Our target is a UPF0033 domain-containing protein.

Here is its sequence: MAERQKIDARGAFCPGPLMELIAALKLASIGDEVDVWSSDKGSASDIPAWCAKVGHSVVETSEHDGYWSVVVRKAK

And here is the minibinder we start from: SMDEAIRIIAEFFEKLRRRLKSGSVDDTVREFERKIESNPELRELFSEVADITYDRYVKKSGNPELKRFFLYMMRNR

Structure prediction before any mutation:
């Protein structure tokens, strides 16, 4: 099964959560998943947009009390 | 290091957020440009997020020097 890494980026402002994701994906293998938590609304939408641009998959998103979770799978 | 690049970029935008309300950003931009010139990892990471951060922080600022810097960075990716 692919590993799912969790990144708690709550409290950070744009582009903090996205940069943490980028860093994690550089170390990941194709098929690995990264779950990024953000309390910044812009970041919750920017991560899916960035993934679509560069070719990674958004596996799921969820809204919680005070933060969003975006799960990304490294595709390339 | 990637952690260092993240920290530098986060600090740059923190300074921009404060200074866009109160005046000049020229020294902030020049300092950041010098760091990018000496740090390829910083340049690469900033290039990945420049378009998103342009839309968030720069597009509506009315600051022509800041707009020129970001547009240059986005084109020379």
């Amino acid at each position: 099964m692919a590993e799912r890494q969790k990144i708690d980026a709550r409290g950070a402002f744009c582009p903090g959560p996205l940069m943490e994701l980028i860093a994690a994906l550089k170390l990941a293998s194709i098929g690995d998943e990264v779950d990024v938590w953000s309390s910044d609304k812009g970041s919750a939408s920017d991560i899916p947009a960035w993934c679509a641009k560069v070719g990674h998959s958004v596996v799921e998103t969820s809204e919680h009390d005070g933060y969003w979770s975006v799960v990304v799978r490294k595709a390339k | 290091s990637m952690d260092e690049a993240i920290r530098i970029i986060a600090e740059f935008f923190e300074k921009l957020r404060r200074r866009l309300k109160s005046g000049s950003v020229d020294d902030t931009v020049r300092e950041f440009e010098r760091k990018i010139e000496s740090n390829p990892e910083l340049r690469e990471l900033f290039s990945e997020v420049a378009d998103i951060t342009y839309d968030r922080y720069v597009k509506k600022s009315g600051n022509p020097e800041l707009k020129r810097f970001f547009l240059y960075m986005m084109r020379n990716r």

Every structure and outcome that follows is predicted by computation, and none is measured in an experiment.

## Step 1: Position 14

We begin in the binder's first helix with Glu14→Ala, and predicted binding is essentially unchanged. Neither side chain keeps in touch with the target, which probably explains why the charge can go unnoticed. The starting design remains our incumbent, the design to beat.

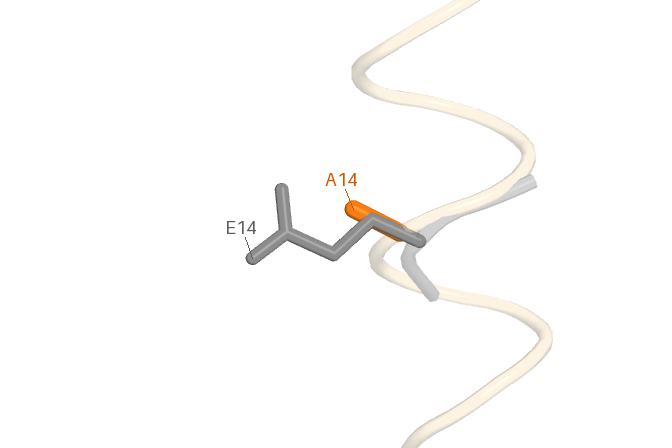
Glu14→Ala, with the old side chain gray and the new one orange; target residues, blue in these close-ups, are too distant to appear here. Only one of the repeated predictions is pictured each time, with dashes for its possible hydrogen bonds; the description keeps to bonds found in a majority of the models.

## Step 2: Position 10

One turn away, Ala10→Asn is predicted to strengthen binding. Alanine only grazes the target's Met19, while asparagine also brushes its Phe13 and Gly16. Elsewhere, binder Arg17 gains a hydrogen bond to the backbone of target Cys14, and binder Glu48 settles against target Ile22 and Trp50. The benefit may therefore come from how the whole binder sits. We carry this mutation forward.

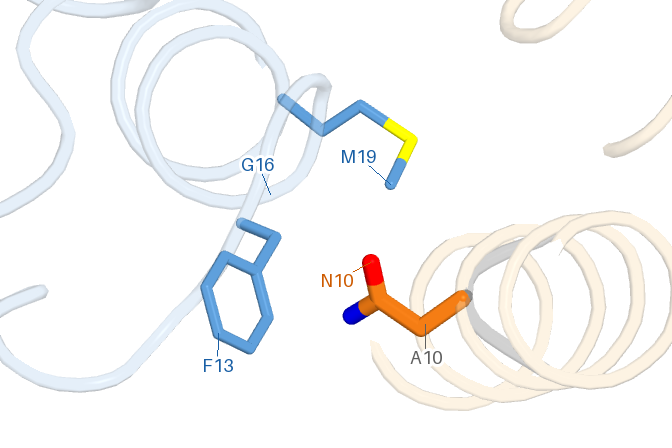
Ala10→Asn beside target Phe13, Gly16 and Met19.

## Step 3: Aromatics and an isoleucine

Now we combine Ile6→Tyr, Arg17→Trp, Val49→Ile and Tyr57→Trp, for a large predicted loss. Binder Arg17 and Tyr57 both hydrogen-bond to the backbone of target Cys14, whereas the tryptophans merely skim that loop. The new Tyr6 keeps target Met19 but loses Glu20, and Ile49 adds contact with Met19. The missing hydrogen bonds are plausible culprits, though we cannot separate the mutations. The incumbent stays.

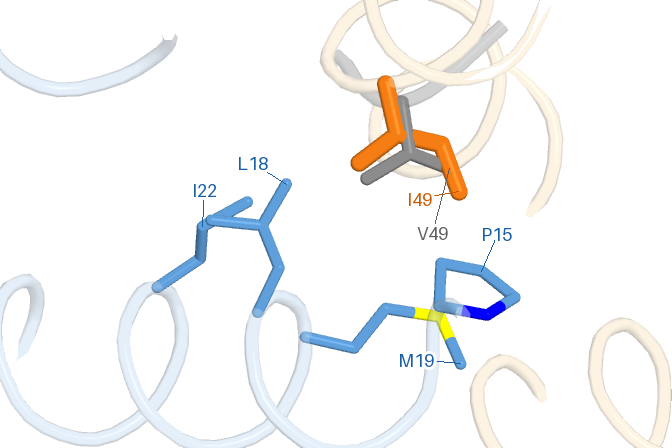
Val49→Ile among target Pro15, Leu18, Met19 and Ile22.

## Step 4: Position 48

In the third helix, Glu48→Asp leaves us about level by the score. Glutamate lies against target Ile22 and Trp50 and hydrogen-bonds to the latter; the shorter aspartate hardly reaches either. Apparently those contacts contribute little on balance. We keep glutamate in the incumbent.

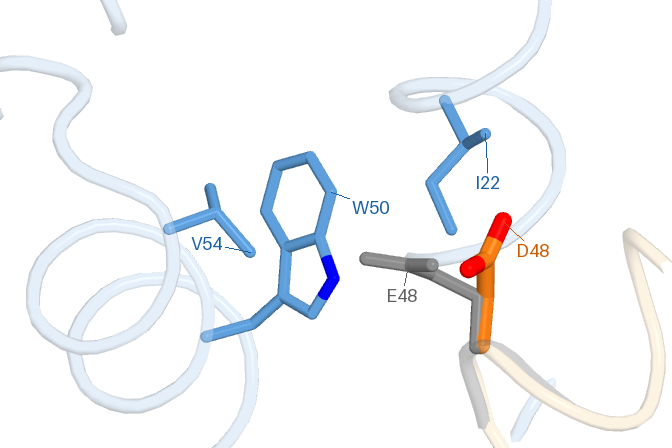
Glu48→Asp near target Ile22, Trp50 and Val54.

## Step 5: Position 13

Back in the binder's first helix, Phe13→His is predicted to weaken binding. Either ring rests on target Pro15, but the surroundings shift. Binder Arg17 loses its hydrogen bond to target Cys14, and binder Thr53 and Tyr57 stop packing against Pro15 and Cys14, respectively. Binder Val49 does pick up target Met19, yet the smaller, more polar ring seems to loosen the hold on the loop here. We set this variant aside.

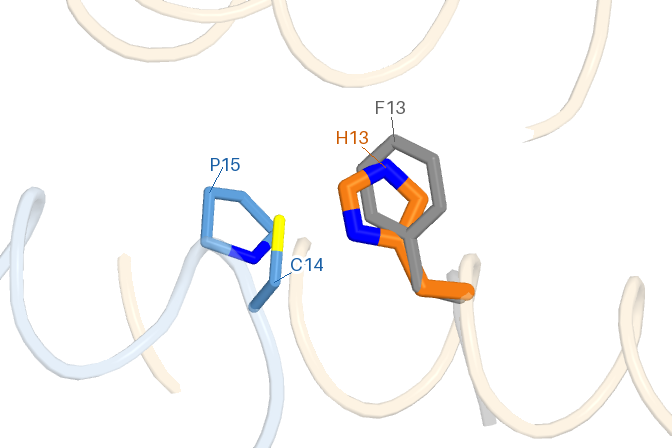
The binder's Phe13→His beside target Cys14 and Pro15.

## Step 6: Positions 13, 38, 47 and 48

Take Phe13→His and Glu48→Asp again, add Ser38→Glu and Ser47→Leu, and the result is superior by the score. His13 still rests on target Pro15, and Asp48 only grazes target Ile22 and Trp50. Binder Arg17 again loses its hydrogen bond, but Thr53 and Tyr57 keep their packing. Binder Val49 gains target Met19, and binder Arg56 gains a hydrogen bond to the backbone of target Gly42.

Positions 38 and 47, in the second and third helices, make no lasting target contact before or after. Glutamate and leucine generally suit helices better than serine does, so they may steady the fold, but neither is tested alone. All four mutations enter the incumbent.

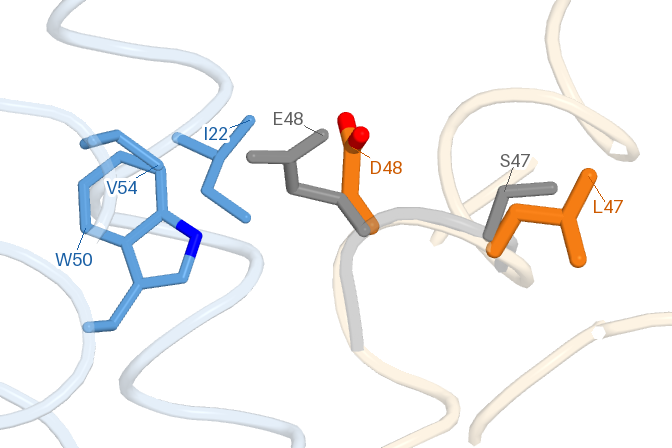
Glu48→Asp and Ser47→Leu, with target Ile22, Trp50 and Val54.

## Step 7: Across three helices

Asp27→Glu, Val49→Ile, Tyr57→Phe and Met74→Tyr together are predicted to weaken binding sharply. Positions 27 and 74 stay off the interface, and Ile49 touches the same residues as valine. Phe57, however, lacks tyrosine's hydroxyl and loses both the hydrogen bond and the packing with target Cys14. Binder Thr53 also leaves target Pro15. Suspicion falls on that loosened loop, though crowding by Ile49 is possible too. Nothing carries forward.

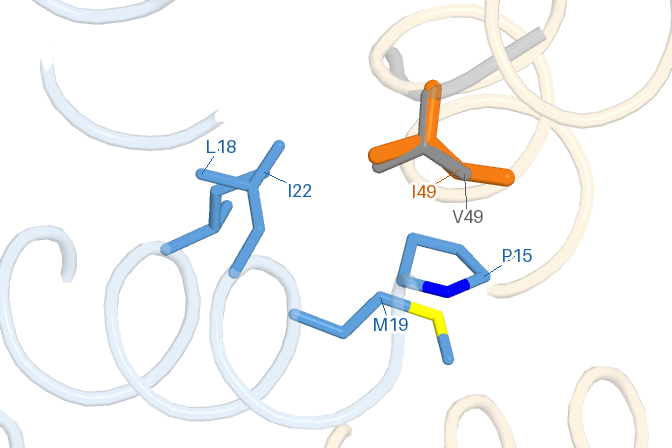
Val49→Ile facing target Pro15, Leu18, Met19 and Ile22.

## Step 8: Positions 17, 45, 52 and 56

With Arg17→Asn, Leu45→Ala, Ile52→Leu and Arg56→Gln, we get a far inferior design by the score. It cannot be placed reliably on the target, so we know only the old contacts. In the incumbent, Arg17 leans on target Phe13, Leu45 covers target Met19 and Ile22, and Ile52 meets target Asp46 and Trp50. Binder Arg56 forms salt bridges with target Asp40 and Asp46. Removing hydrophobic bulk and charge pairing together is probably too much. The incumbent stands.

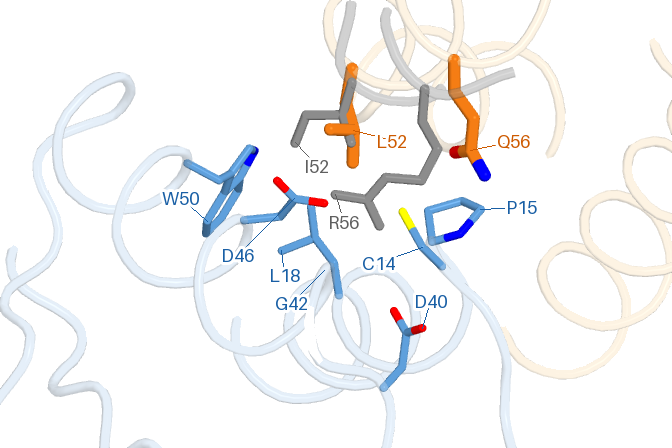
Arg56→Gln and Ile52→Leu, with target residues including Asp40, Asp46 and Trp50.

## Step 9: The first helix and its loop

Next come Ile6→Lys, His13→Phe, Arg18→Glu and Ser24→Asp, and the score calls it a draw. Lysine keeps isoleucine's contacts with target Met19 and Glu20, reaches Ala23, and forms a salt bridge with Glu20; its long carbon stem may stand in for a hydrophobic residue. The restored phenylalanine sits on target Pro15, while positions 18 and 24 remain off the interface. Binder Arg17 regains its hydrogen bond, but Val49 loses target Met19. These effects may cancel, and we keep the incumbent.

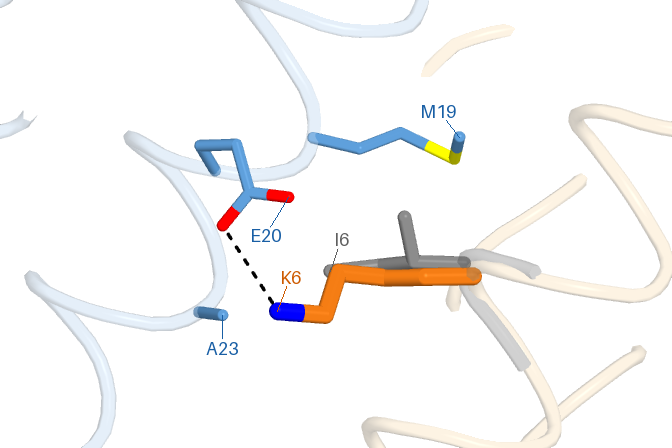
Ile6→Lys alongside target Met19, Glu20 and Ala23.

## Step 10: Positions 6, 44, 45 and 53

Ile6→Ala, Glu44→Tyr, Leu45→Ala and Thr53→Ile bring a heavy predicted loss, with no trustworthy bound arrangement. In the incumbent, Ile6 and Leu45 both cover target Met19, Glu44 pairs with target Lys26, and Thr53 touches target Pro15. The alanines would plausibly leave the target's helix poorly covered, although the lost charge or the larger residue at 53 could also matter. We discard the set.

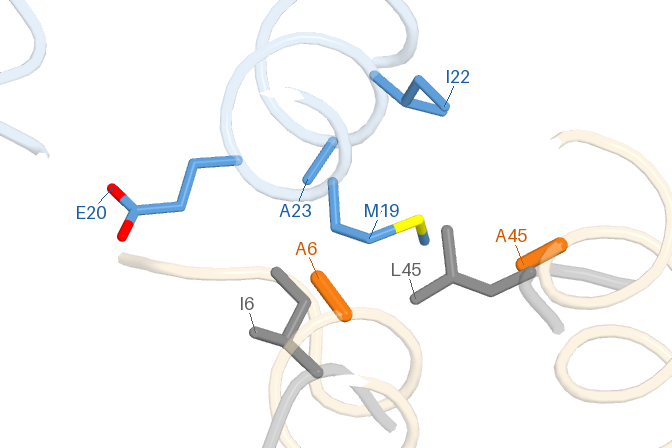
Ile6→Ala and Leu45→Ala, with target Met19, Glu20, Ile22 and Ala23.

## Step 11: Position 21

Lys21→Pro is inferior by the score. Neither residue holds any contact with the target, yet binder Thr53 comes away from target Pro15. Proline lacks the backbone hydrogen that a helix uses for bonding, so it may distort the first helix and disturb the interface from a distance. Lysine stays.

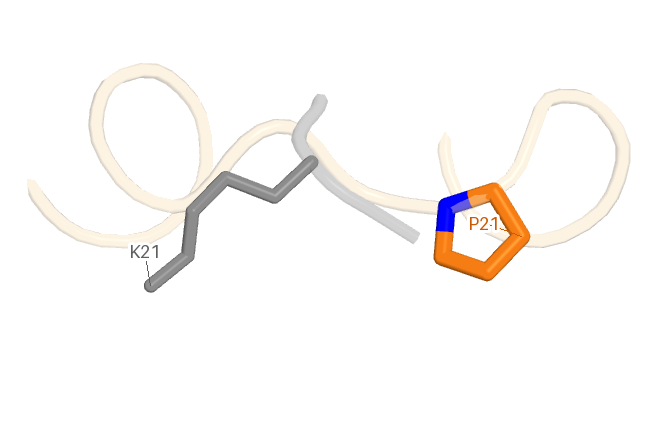
Lys21→Pro, with the old binder laid onto the new pose and no target residue near enough to draw.

## Step 12: Positions 2, 17, 45 and 56

Together, Met2→Arg, Arg17→Leu, Leu45→Tyr and Arg56→Gln are predicted to weaken binding greatly. The first three give up target Lys26, Phe13 and Ile22, respectively. Gln56 still touches target Cys14 and hydrogen-bonds to Asp46, but the salt bridges and the bond to Gly42 are gone. New contacts, including a salt bridge from binder Asp48 to target Lys26, apparently cannot compensate. No single mutation can take the blame, and none is kept.

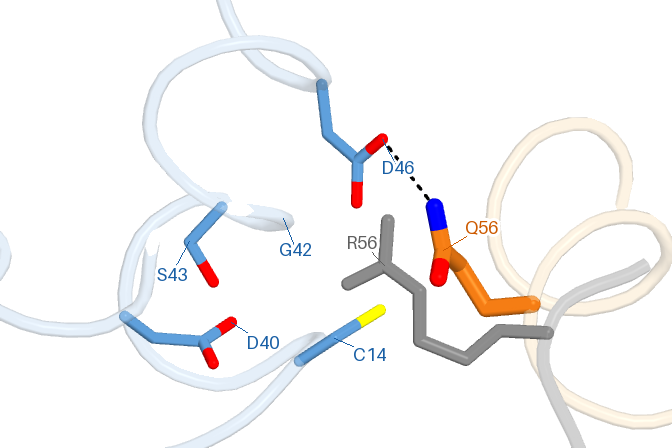
Arg56→Gln among target Cys14, Asp40, Gly42, Ser43 and Asp46.

## Step 13: Position 48 again

What about Asp48→Trp alone? It gives a large predicted loss, and the binder's placement becomes uncertain. Aspartate only brushes target Ile22 and Trp50, and glutamate also fits there, so a likely explanation is that the bulky indole has no room. Losing the negative charge may contribute as well. Light contact need not mean free space. We retain aspartate.

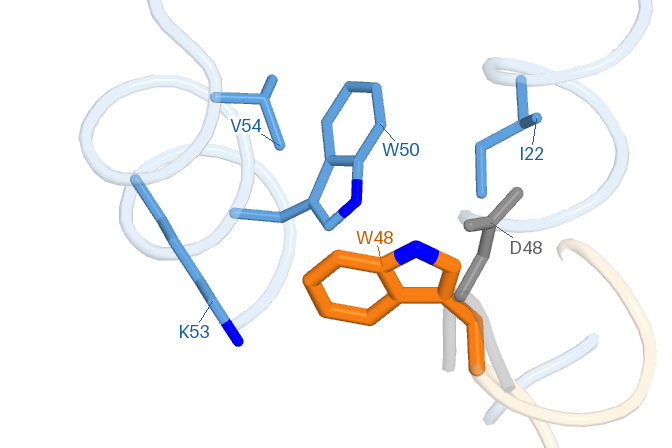
Asp48→Trp laid onto the incumbent's pose, with target Ile22, Trp50, Lys53 and Val54.

## Step 14: Positions 10, 52, 56 and 57

The combination of Asn10→Thr, Ile52→Val, Arg56→Gln and Tyr57→Phe is inferior by the score. Thr10 grazes only target Met19, and Val52 trades target Asp46 for Ala49 while keeping Trp50. Gln56 retains just its packing against target Gly42, and Phe57 touches target Cys14 without a hydrogen bond. Meanwhile, target Lys26 switches partners from binder Glu44 to Asp3. The lost polar contacts at 56 and 57 offer a reasonable, unproven explanation. The incumbent holds.

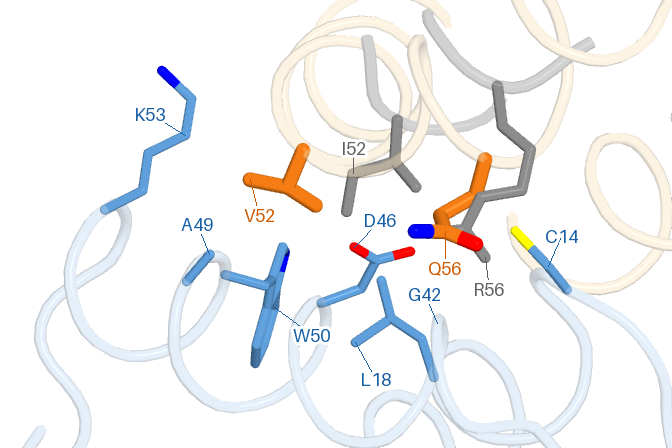
Arg56→Gln and Ile52→Val, with target residues including Gly42, Asp46, Ala49 and Trp50.

## Step 15: Along the third helix

When we make Leu45→Lys, Asp51→Gln, Ile52→Met and Thr53→Met, predicted binding falls steeply. No dependable complex emerges, so we reason from the incumbent. Lysine would bring a charge to target Met19 and Ile22, and glutamine would forfeit the salt bridge with target Lys53. The long methionines might also fit poorly against target Trp50 and Pro15. We keep none of them.

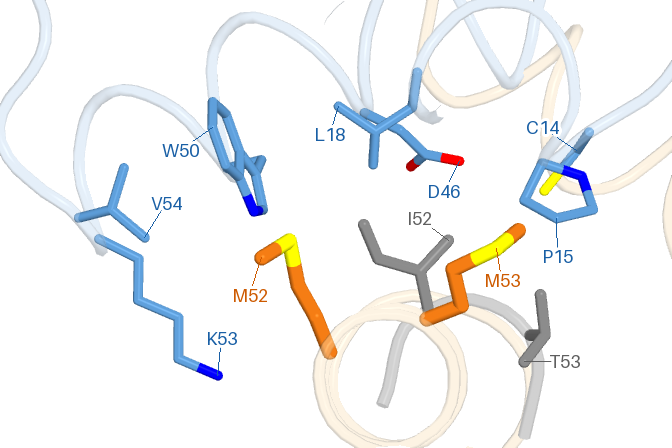
Ile52→Met and Thr53→Met laid onto the incumbent's pose, with target residues including Pro15, Asp46 and Trp50.

## Step 16: Position 45

On its own, Leu45→Trp is predicted to weaken binding. Tryptophan keeps leucine's contacts with target Met19 and Ile22 and extends to Ala23 and Lys26. Contacts appear elsewhere too, including a hydrogen bond from binder Arg17 to target Cys14. But binder Glu44 loses its salt bridge with Lys26, and binder Ile6 leaves target Glu20. The large ring seems to gain its reach at its neighbors' expense, and we stay with leucine.

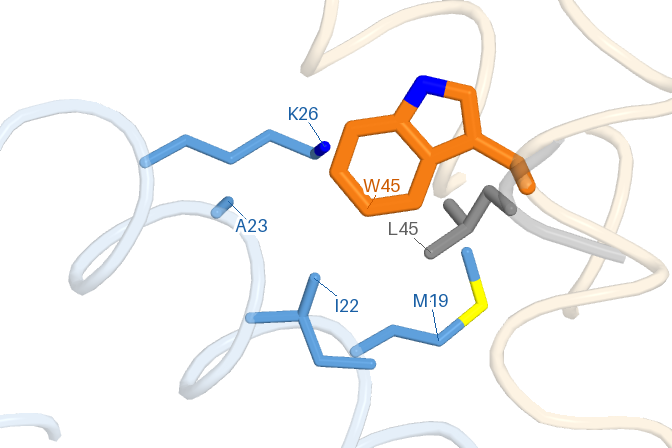
Leu45→Trp against target Met19, Ile22, Ala23 and Lys26.

## Step 17: Position 72

In the fourth helix, Tyr72→Phe makes no appreciable difference to predicted binding. Neither ring engages the target, so this hydroxyl appears dispensable. The incumbent is unchanged.

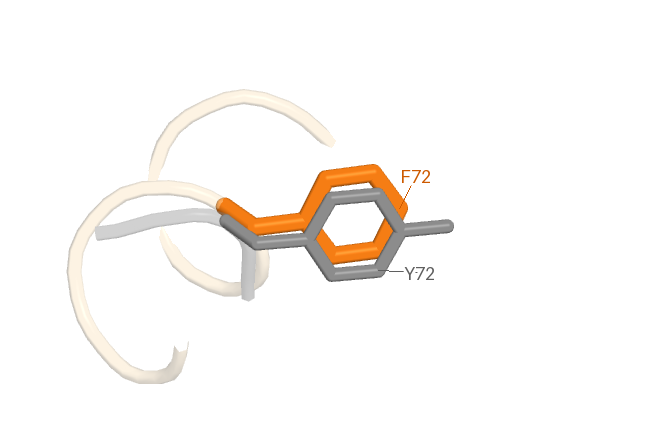
Tyr72→Phe, with no target residue close enough to show.

## What this target wants

Our best design is the one from step 6, superior to the start by the score and with a confidently predicted interface. It carries Ala10→Asn, Phe13→His, Ser38→Glu, Ser47→Leu and Glu48→Asp.

Here is its sequence: SMDEAIRIINEFHEKLRRRLKSGSVDDTVREFERKIEENPELRELFLDVADITYDRYVKKSGNPELKRFFLYMMRNR

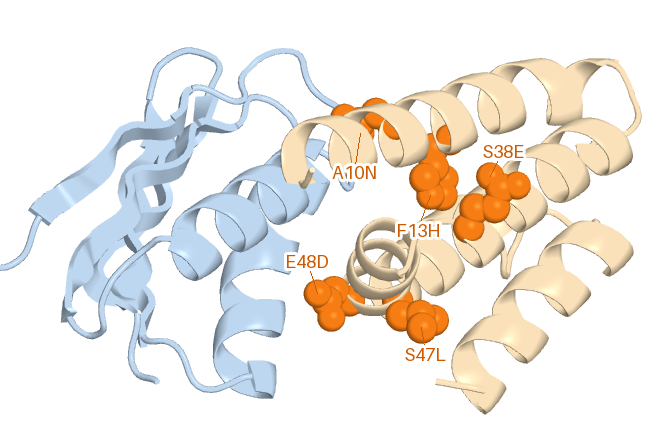
The final complex, with the target pale blue, the binder pale orange, and side chains that differ from the start as orange spheres.

The predictions favor a hydrophobic center built from moderately sized side chains. Binder Ile6, Ile9, Leu45 and Val49 cover the target's helix around Leu18, Met19 and Ile22, with binder Met2 and Ile52 extending the cover to target Ala23 and Trp50. Lysine appears tolerated at 6, at least in combination, where it can pair with target Glu20.

Around the target's loop from Phe13 to Pro15, they favor asparagine over alanine at binder position 10. A ring at 13 rests on Pro15, and whether phenylalanine or histidine serves depends on the other mutations. The best design also keeps Arg17 and Thr53 against that loop, with Tyr57 hydrogen-bonded to its backbone.

Complementary charges complete the interface: binder Arg56 meets target Asp40 and Asp46, while binder Glu44 and Asp51 meet target Lys26 and Lys53. Every variant replacing Arg56 or Tyr57 is a predicted loss, though each carries other mutations too.

Finally, the predictions favor an acidic residue at 48 and possibly helix-friendly residues away from the interface. They argue against tryptophan at 45 or 48, proline at 21 in the first helix, and giving up hydrophobic cover and salt bridges together.